A binder at this site had to grip the exposed side of a helix, where small threonines and a leucine lay among histidines and charged side chains, with a short hydrophobic loop alongside. The chemical problem was to cover the nonpolar patches without stranding the polar groups between them. The target was the zinc-binding region of a Rhodococcus protein of the cytidine and deoxycytidylate deaminase family. All structures and outcomes described here were computed, and none came from an assay.

Target sequence: MNPAGSTVGEATDRTHLLHTLDLARTARADGNRPFGSLLVDAAGIVVLTATNTAVTDRDVTAHAETNVVRAASASRWASTLASTTLYSSAEPCPMCAGAIYLSGIGRVVYALAAKDLASFPGASDQVRTIPTPMAEVLAGGDGRPEIRHHPMGQAALEPHVDYWTGQAR

Starting minibinder, 71 residues: MSRAQRLYLAFLRALESGDPDRAVRAFKRARRAVRREPGADDIFFVSASAMRRFLAELSPEEREEALRRLR

The binder's first helix lay against the target from Thr15 to Asp22, while its third helix reached from target Thr12 toward target Val46. Each mutant was compared with the reference, the best design up to that point, which was initially the starting sequence.

The first mutant carried Asp42Val, in the binder's third helix. The aspartate had rested on target Thr12, formed a salt bridge with Arg14 and hydrogen-bonded to Thr15. With this replacement, predicted binding was severely compromised. No reliable pose emerged, perhaps because valine could supply neither polar interaction and no other binder side chain paired with target Arg14.

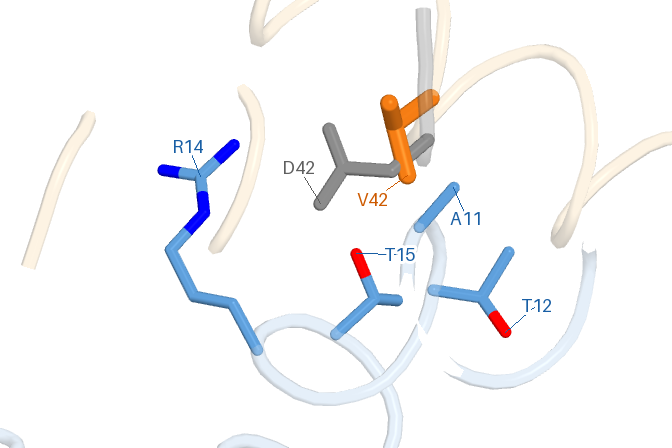
Asp42Val laid onto the reference pose near target Ala11, Thr12, Arg14 and Thr15, with the old side chain gray, the new one orange and target residues blue. Each close-up shows one of several predicted models, with close polar atoms joined by dashes; only those that persist from model to model count as bonds in the text.

Farther along that helix, Arg53Phe replaced an arginine that had hydrogen-bonded to the backbone of target Val46. In the models, it appeared to weaken binding greatly. The binder found no convincing position, plausibly because a phenyl ring had no donor to offer the backbone.

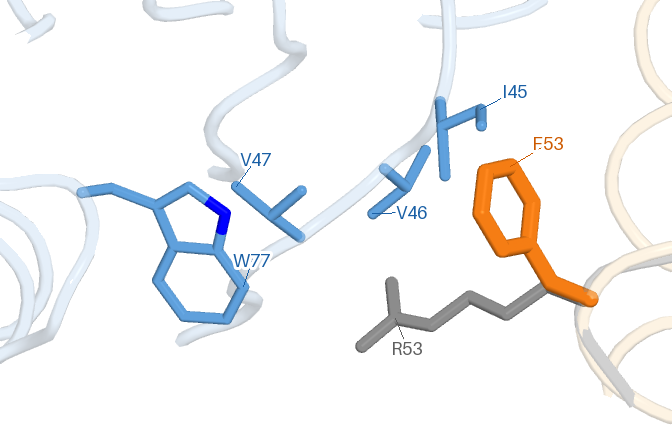
Arg53Phe superimposed on the reference pose beside target Ile45, Val46, Val47 and Trp77.

Arg53Leu put an aliphatic side chain in place of the same hydrogen-bonding arginine. The takeaway was a steep fall in predicted binding. Again the pose was uncertain, suggesting that hydrophobic bulk of either shape substituted poorly for that polar contact.

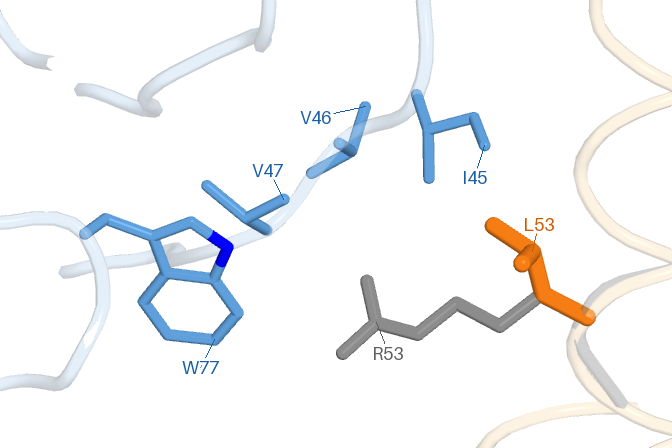
Arg53Leu placed on the reference pose near target Ile45, Val46, Val47 and Trp77.

The next mutant combined Leu9His, Leu12His and Val46Asn. Binder Leu9 had touched target Leu18 and Asp22, Leu12 had lain against His19, and the binder's Val46 had covered Thr12, Thr15 and His16. If these replacements were made together, binding would probably be far weaker. No dependable complex formed in the models. Burying three polar side chains could have been costly, although none could be blamed individually.

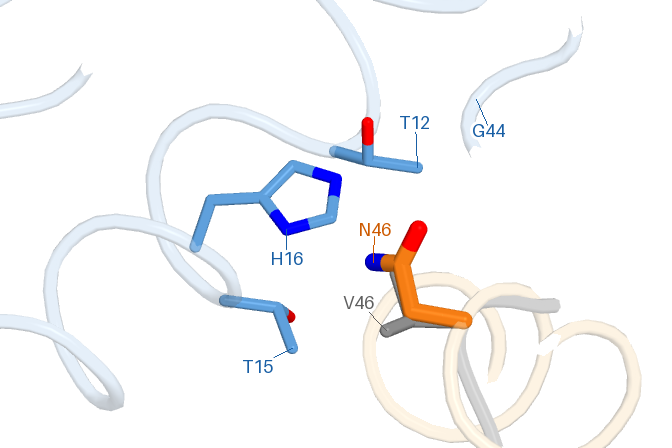
Val46Asn overlaid on the reference pose among target Thr12, Thr15, His16 and Gly44.

Gly39Glu altered a binder loop whose backbone had hydrogen-bonded to target Arg14. The calculations indicated a large loss of binding. They gave no trustworthy pose, despite the apparent charge match. Glycine can adopt backbone angles that other residues resist, and the loop may have needed that freedom.

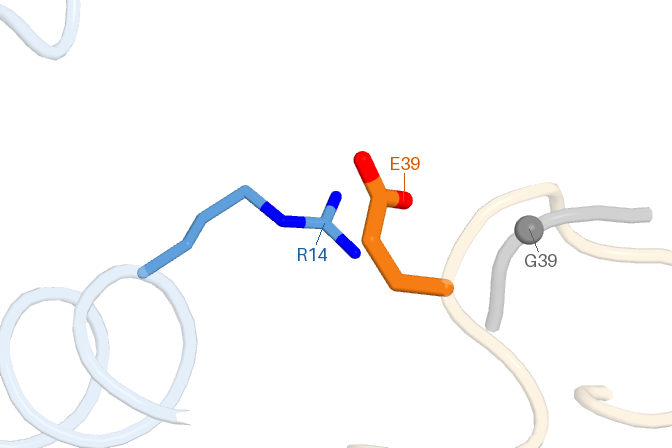
Gly39Glu laid onto the reference pose beside target Arg14.

In the binder's first helix, Gln5Glu replaced a glutamine that had leaned on target Leu18. Here predicted binding improved, and the mutant became the reference. Glu5 kept the Leu18 contact and formed a salt bridge with target Arg14, probably benefiting from added charge with little change in shape. Binder Asp42 gave up its own bridge to that arginine, while binder Phe45 gained contact with target Gly44.

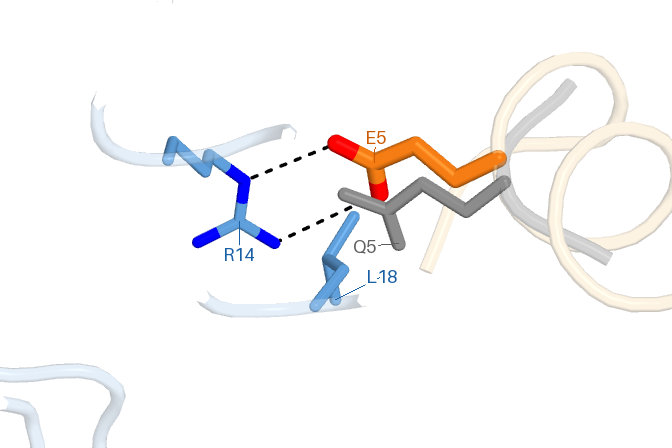
Gln5Glu with target Arg14 and Leu18.

Arg53Phe was then tried in the Glu5 background, where the arginine still bonded to the backbone of target Val46. Were it made here, binding would probably be reduced. This time a pose was obtained, with the ring against target Ile45 and binder Leu9 touching target Asp22. The new packing apparently did not repay the lost hydrogen bond.

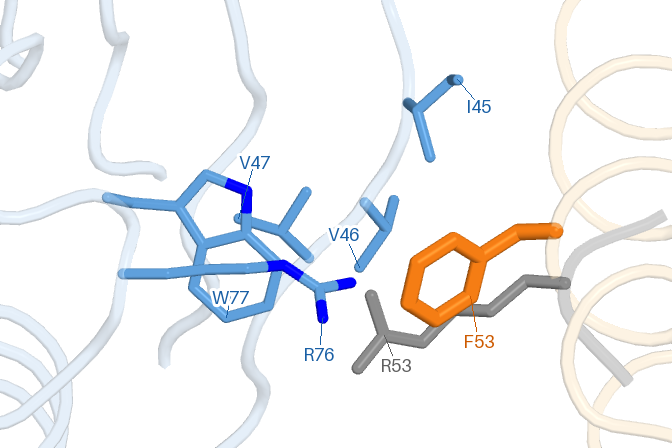
Arg53Phe near target Ile45, Val46, Val47, Arg76 and Trp77.

Leu12Tyr enlarged the first-helix residue that had sat against target His19. According to the models, it impaired binding badly. The tyrosine reached both His19 and Val46 of the target, but binder Leu9 shifted from target Leu18 toward His19 and Asp22, and binder Phe45 left target Gly44. Binder Arg53 lost its hydrogen bond and came near the like-charged target Arg76. The ring seemed to have gained its reach by disturbing the surrounding fit.

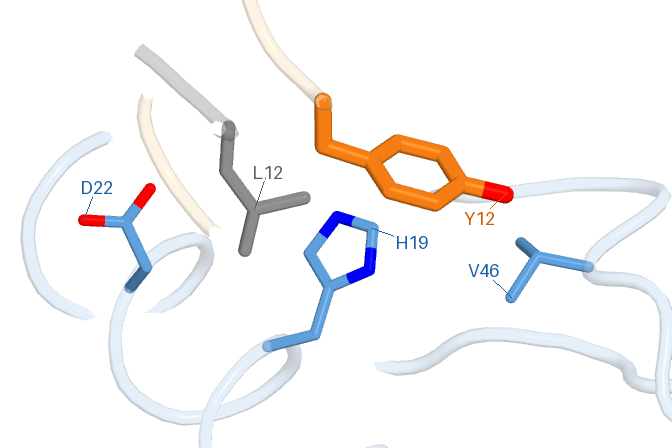
Leu12Tyr with target His19, Asp22 and Val46.

Tyr8Phe removed the hydroxyl from a first-helix ring that had covered target Thr15. The upshot was weaker predicted binding. Phenylalanine touched target Thr15 and Leu18, and binder Asp42 picked up target Ala11, while binder Val46 lost target Thr12. No hydrogen bond had been identified for the hydroxyl, so the contacts did not fully explain the decline.

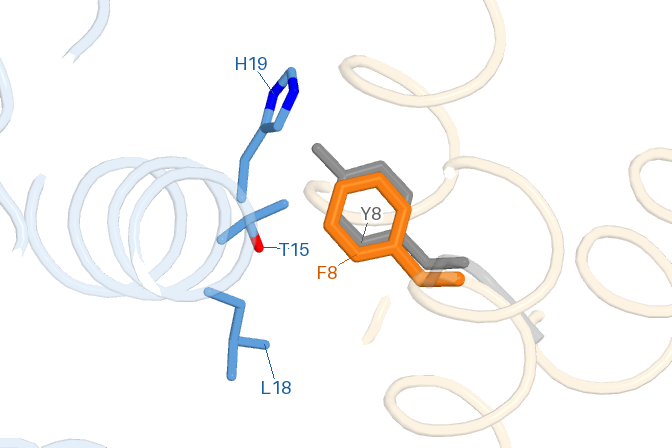
Tyr8Phe beside target Thr15, Leu18 and His19.

Arg13Glu, Asp42Pro and Val46Trp came together. Binder Arg13 had paired with target Asp22, Asp42 had contacted Thr12 and Thr15, and the binder's Val46 had rested on Thr12, Thr15 and His16. With all three, binding would be expected to suffer heavily. No pose was credible. Charge repulsion, a proline in a helix and an oversized ring were all possible causes that this mutant could not separate.

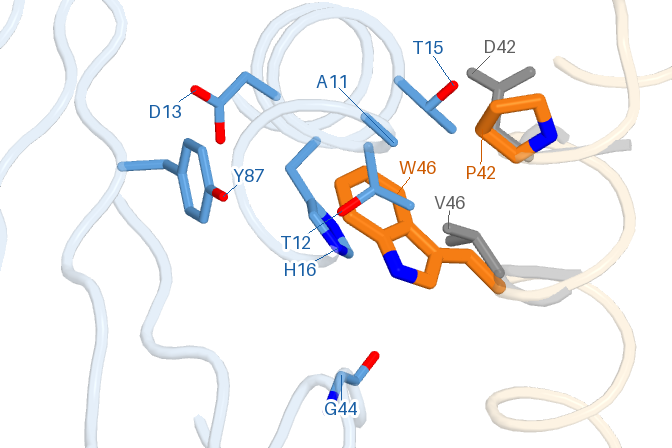
Val46Trp and Asp42Pro superimposed on the reference pose near target Ala11, Thr12, Asp13, Thr15, His16, Gly44 and Tyr87.

Leu12Phe set a ring without a hydroxyl where leucine had met target His19. The models pointed to much poorer binding. The His19 contact survived, and binder Leu9 and Asp42 gained target Asp22 and Ala11, respectively. However, binder Asp42 and Val46 both left target Thr12, and binder Phe45 left target Gly44. Taken with the tyrosine result, this suggested that aromatic bulk at position 12 unseated the binder's third helix.

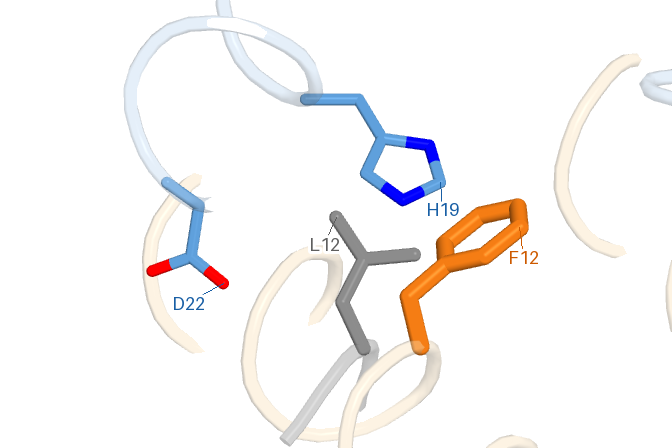
Leu12Phe with target His19 and Asp22.

Asp42Val returned, now in the Glu5 background, where the aspartate had touched target Thr12 and hydrogen-bonded to Thr15. This time predicted binding strengthened, and the mutant became the reference. Valine nestled against target Ala11 and Thr12. Binder Glu5 added packing on target Arg14 and binder Glu16 hydrogen-bonded to target Thr26, although binder Val46 lost target Thr12. Only Gln5Glu distinguished this mutant from the first one. Once Glu5 had taken over the salt bridge, position 42 was presumably free to match its small, partly nonpolar neighbors.

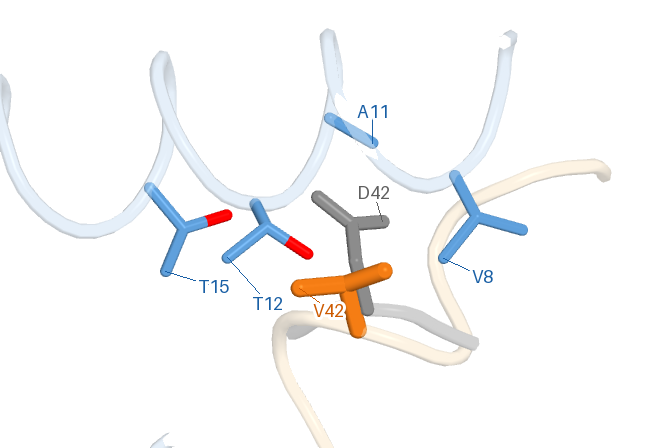
Asp42Val among target Val8, Ala11, Thr12 and Thr15.

Val46Ile added one carbon to the binder residue lying on target Thr15 and His16. If it were made, binding would probably be drastically reduced. The models could not place the binder with confidence, hinting that this spot had little spare room even for a conservative replacement.

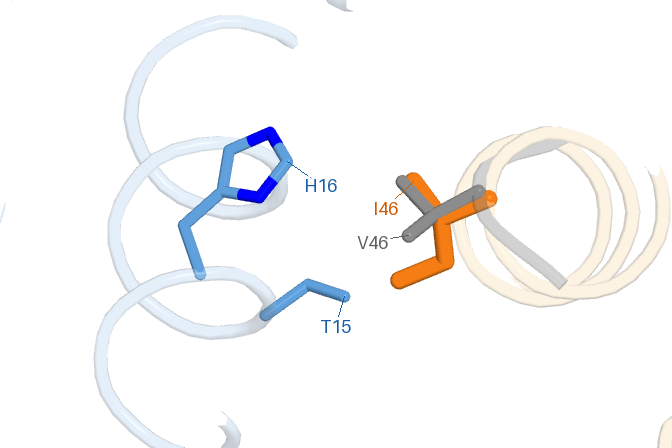
Val46Ile overlaid on the reference pose against target Thr15 and His16.

Ser47Gly changed a third-helix residue that had made no consistent contact with the target. In the calculations, it appeared to cut binding sharply. Glycine made no lasting contact either, while binder Met1 settled on target Leu18 and binder Phe45 lost target Gly44. These shifts hardly explained so large an effect, but glycine may have loosened the helix carrying binder Val42 and Val46.

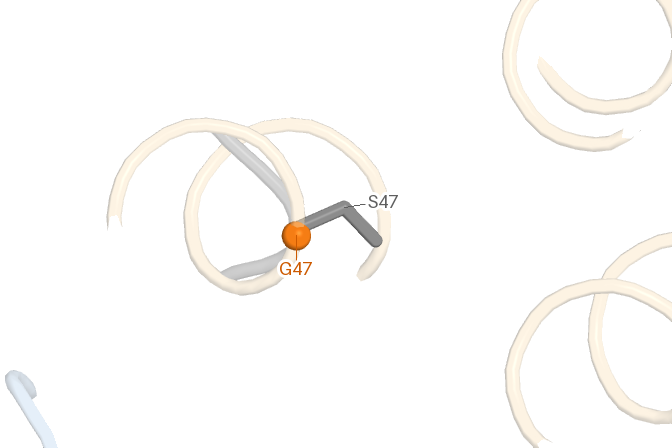
Ser47Gly, with no target residue near enough to be drawn.

Another mutant combined Met1Leu, Leu9Ile and Ala30Leu. The binder's Met1 had only grazed target Arg14, Leu18 and Ala155, Leu9 had lain on target Leu18, and Ala30, in the second helix, had made no regular target contact. The result was a gain in predicted binding, and all three were carried into the new reference. Ile9 spanned target Leu18 and Asp22, Leu1 merely brushed Arg14 and Leu18, and Leu30 stayed off the interface. Binder Phe45 lost target Gly44. Better packing at position 9 or a steadier fold might have helped, but no replacement was tested alone.

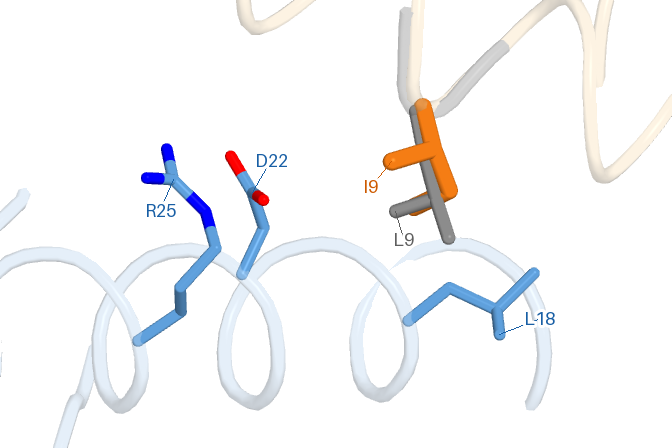
Leu9Ile with target Leu18, Asp22 and Arg25.

Arg13Tyr replaced a first-helix arginine that had formed a salt bridge with target Asp22 while lying against the like-charged Arg25. Were it introduced, binding would probably decline. Tyrosine kept the Arg25 contact, and binder Leu12 gained target Asp22, but binder Ile9 lost both target Leu18 and Asp22. Relieving the repulsion apparently did not offset the lost bridge and packing.

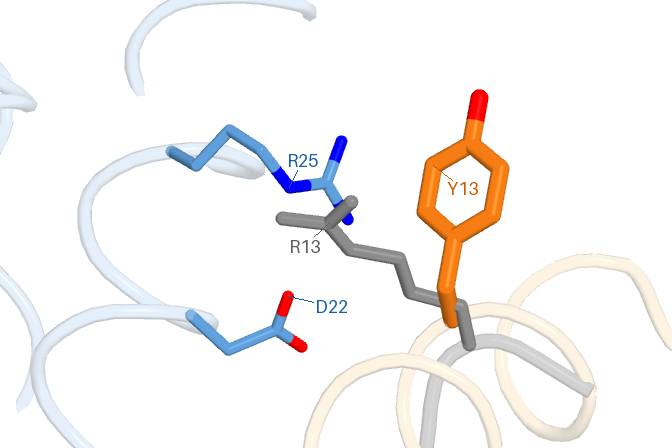
Arg13Tyr beside target Asp22 and Arg25.

Glu5Met removed the binder carboxylate that had paired with target Arg14, on a side chain that also touched Leu18. The models suggested a severe loss of binding. They yielded no reliable pose. As in the first mutant, no acidic residue remained at position 5 or 42, supporting the idea that target Arg14 needed a charged partner.

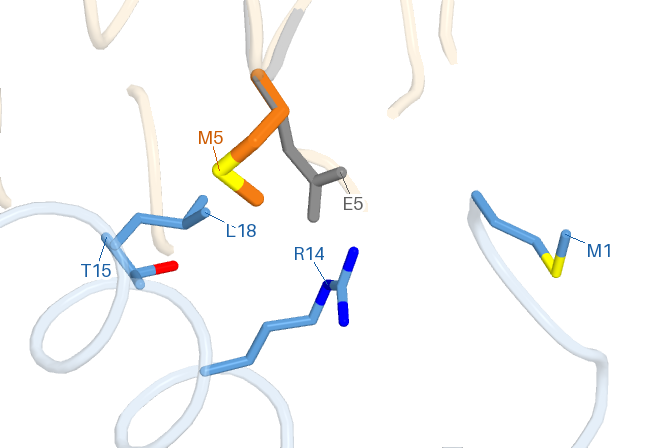
Glu5Met placed on the reference pose near target Met1, Arg14, Thr15 and Leu18.

Tyr8Thr shrank the binder side chain that had covered target Thr15. The takeaway was far weaker predicted binding. No pose could be trusted, and threonine was probably too short to fill the space. Since phenylalanine had cost less, albeit in an earlier reference, the ring seemed important, with the hydroxyl adding something further.

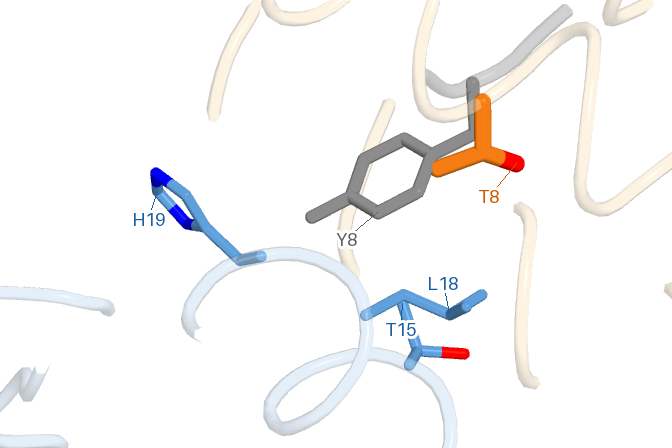
Tyr8Thr laid onto the reference pose near target Thr15, Leu18 and His19.

Leu12Tyr was also combined with Ala40Val and Arg53Gln. Binder Leu12 had contacted target His19, Ala40 had sat in a loop without a steady target partner, and Arg53 by now only skimmed target Val46 and Val47. With this set, binding would probably be much worse. Tyr12 stayed on His19, Val40 found no stable partner, and Gln53 grazed target Ile45 and Val46. Binder Phe45 lost target Ile45, while binder Glu16 moved away from the like-charged target Asp22. The earlier result made tyrosine a suspect, though the other replacements could have contributed.

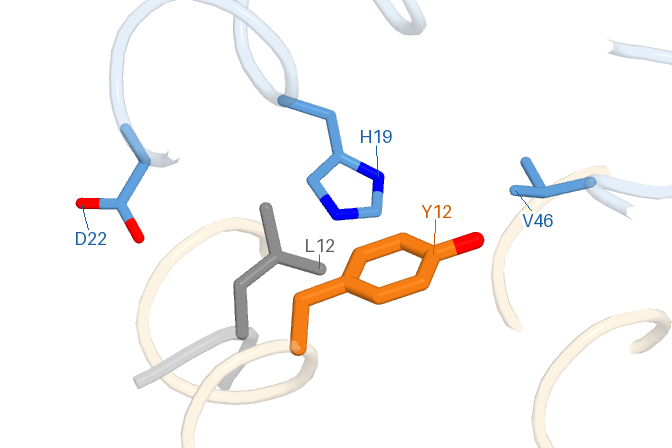
Leu12Tyr shown with target His19, Asp22 and Val46.

The best design overall carried Met1Leu, Gln5Glu, Leu9Ile, Ala30Leu and Asp42Val. It was predicted to bind far better than the starting design, with a confidently modelled interface.

Final sequence: LSRAERLYIAFLRALESGDPDRAVRAFKRLRRAVRREPGADVIFFVSASAMRRFLAELSPEEREEALRRLR

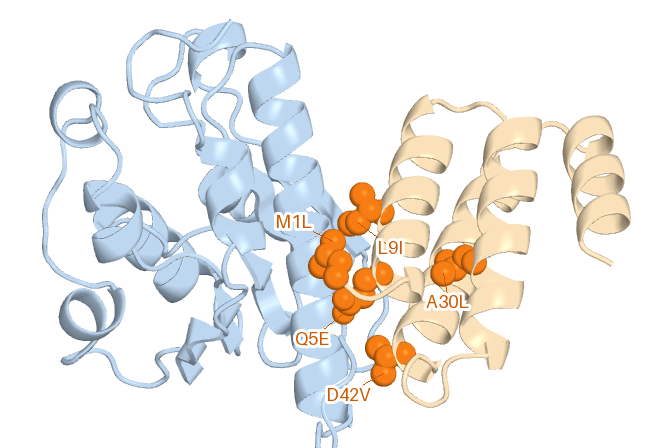
The whole final complex, with the target pale blue, the binder pale orange and the side chains that differ from the start as orange spheres.

The predictions favored a binder with matched charges on either side of a closely fitted core. Target Arg14 called for an acid, supplied by binder Glu5, and target Asp22 for a base, supplied by Arg13. Binder Glu16 paired with target Arg25 and hydrogen-bonded to Thr26, though it was never varied. Between these charges, the models favored tyrosine at binder position 8 over target Thr15, an aliphatic residue at 9 against Leu18, and leucine at 12 against His19. On the third helix, they preferred valine at 46 against target Thr15 and His16, and valine at 42 against Ala11 and Thr12, provided Glu5 was present. Binder Phe45 added packing on target Ile45.

The changes to avoid, on these predictions, were an aromatic ring at binder position 12, a smaller residue at 8, extra bulk at 46, glutamate in place of Gly39 and glycine at 47. Hydrophobic replacements for Arg53 were also disfavored, although its hydrogen bond had faded by the final design. Above all, the models argued against removing an acid from beside target Arg14 before another had taken its place.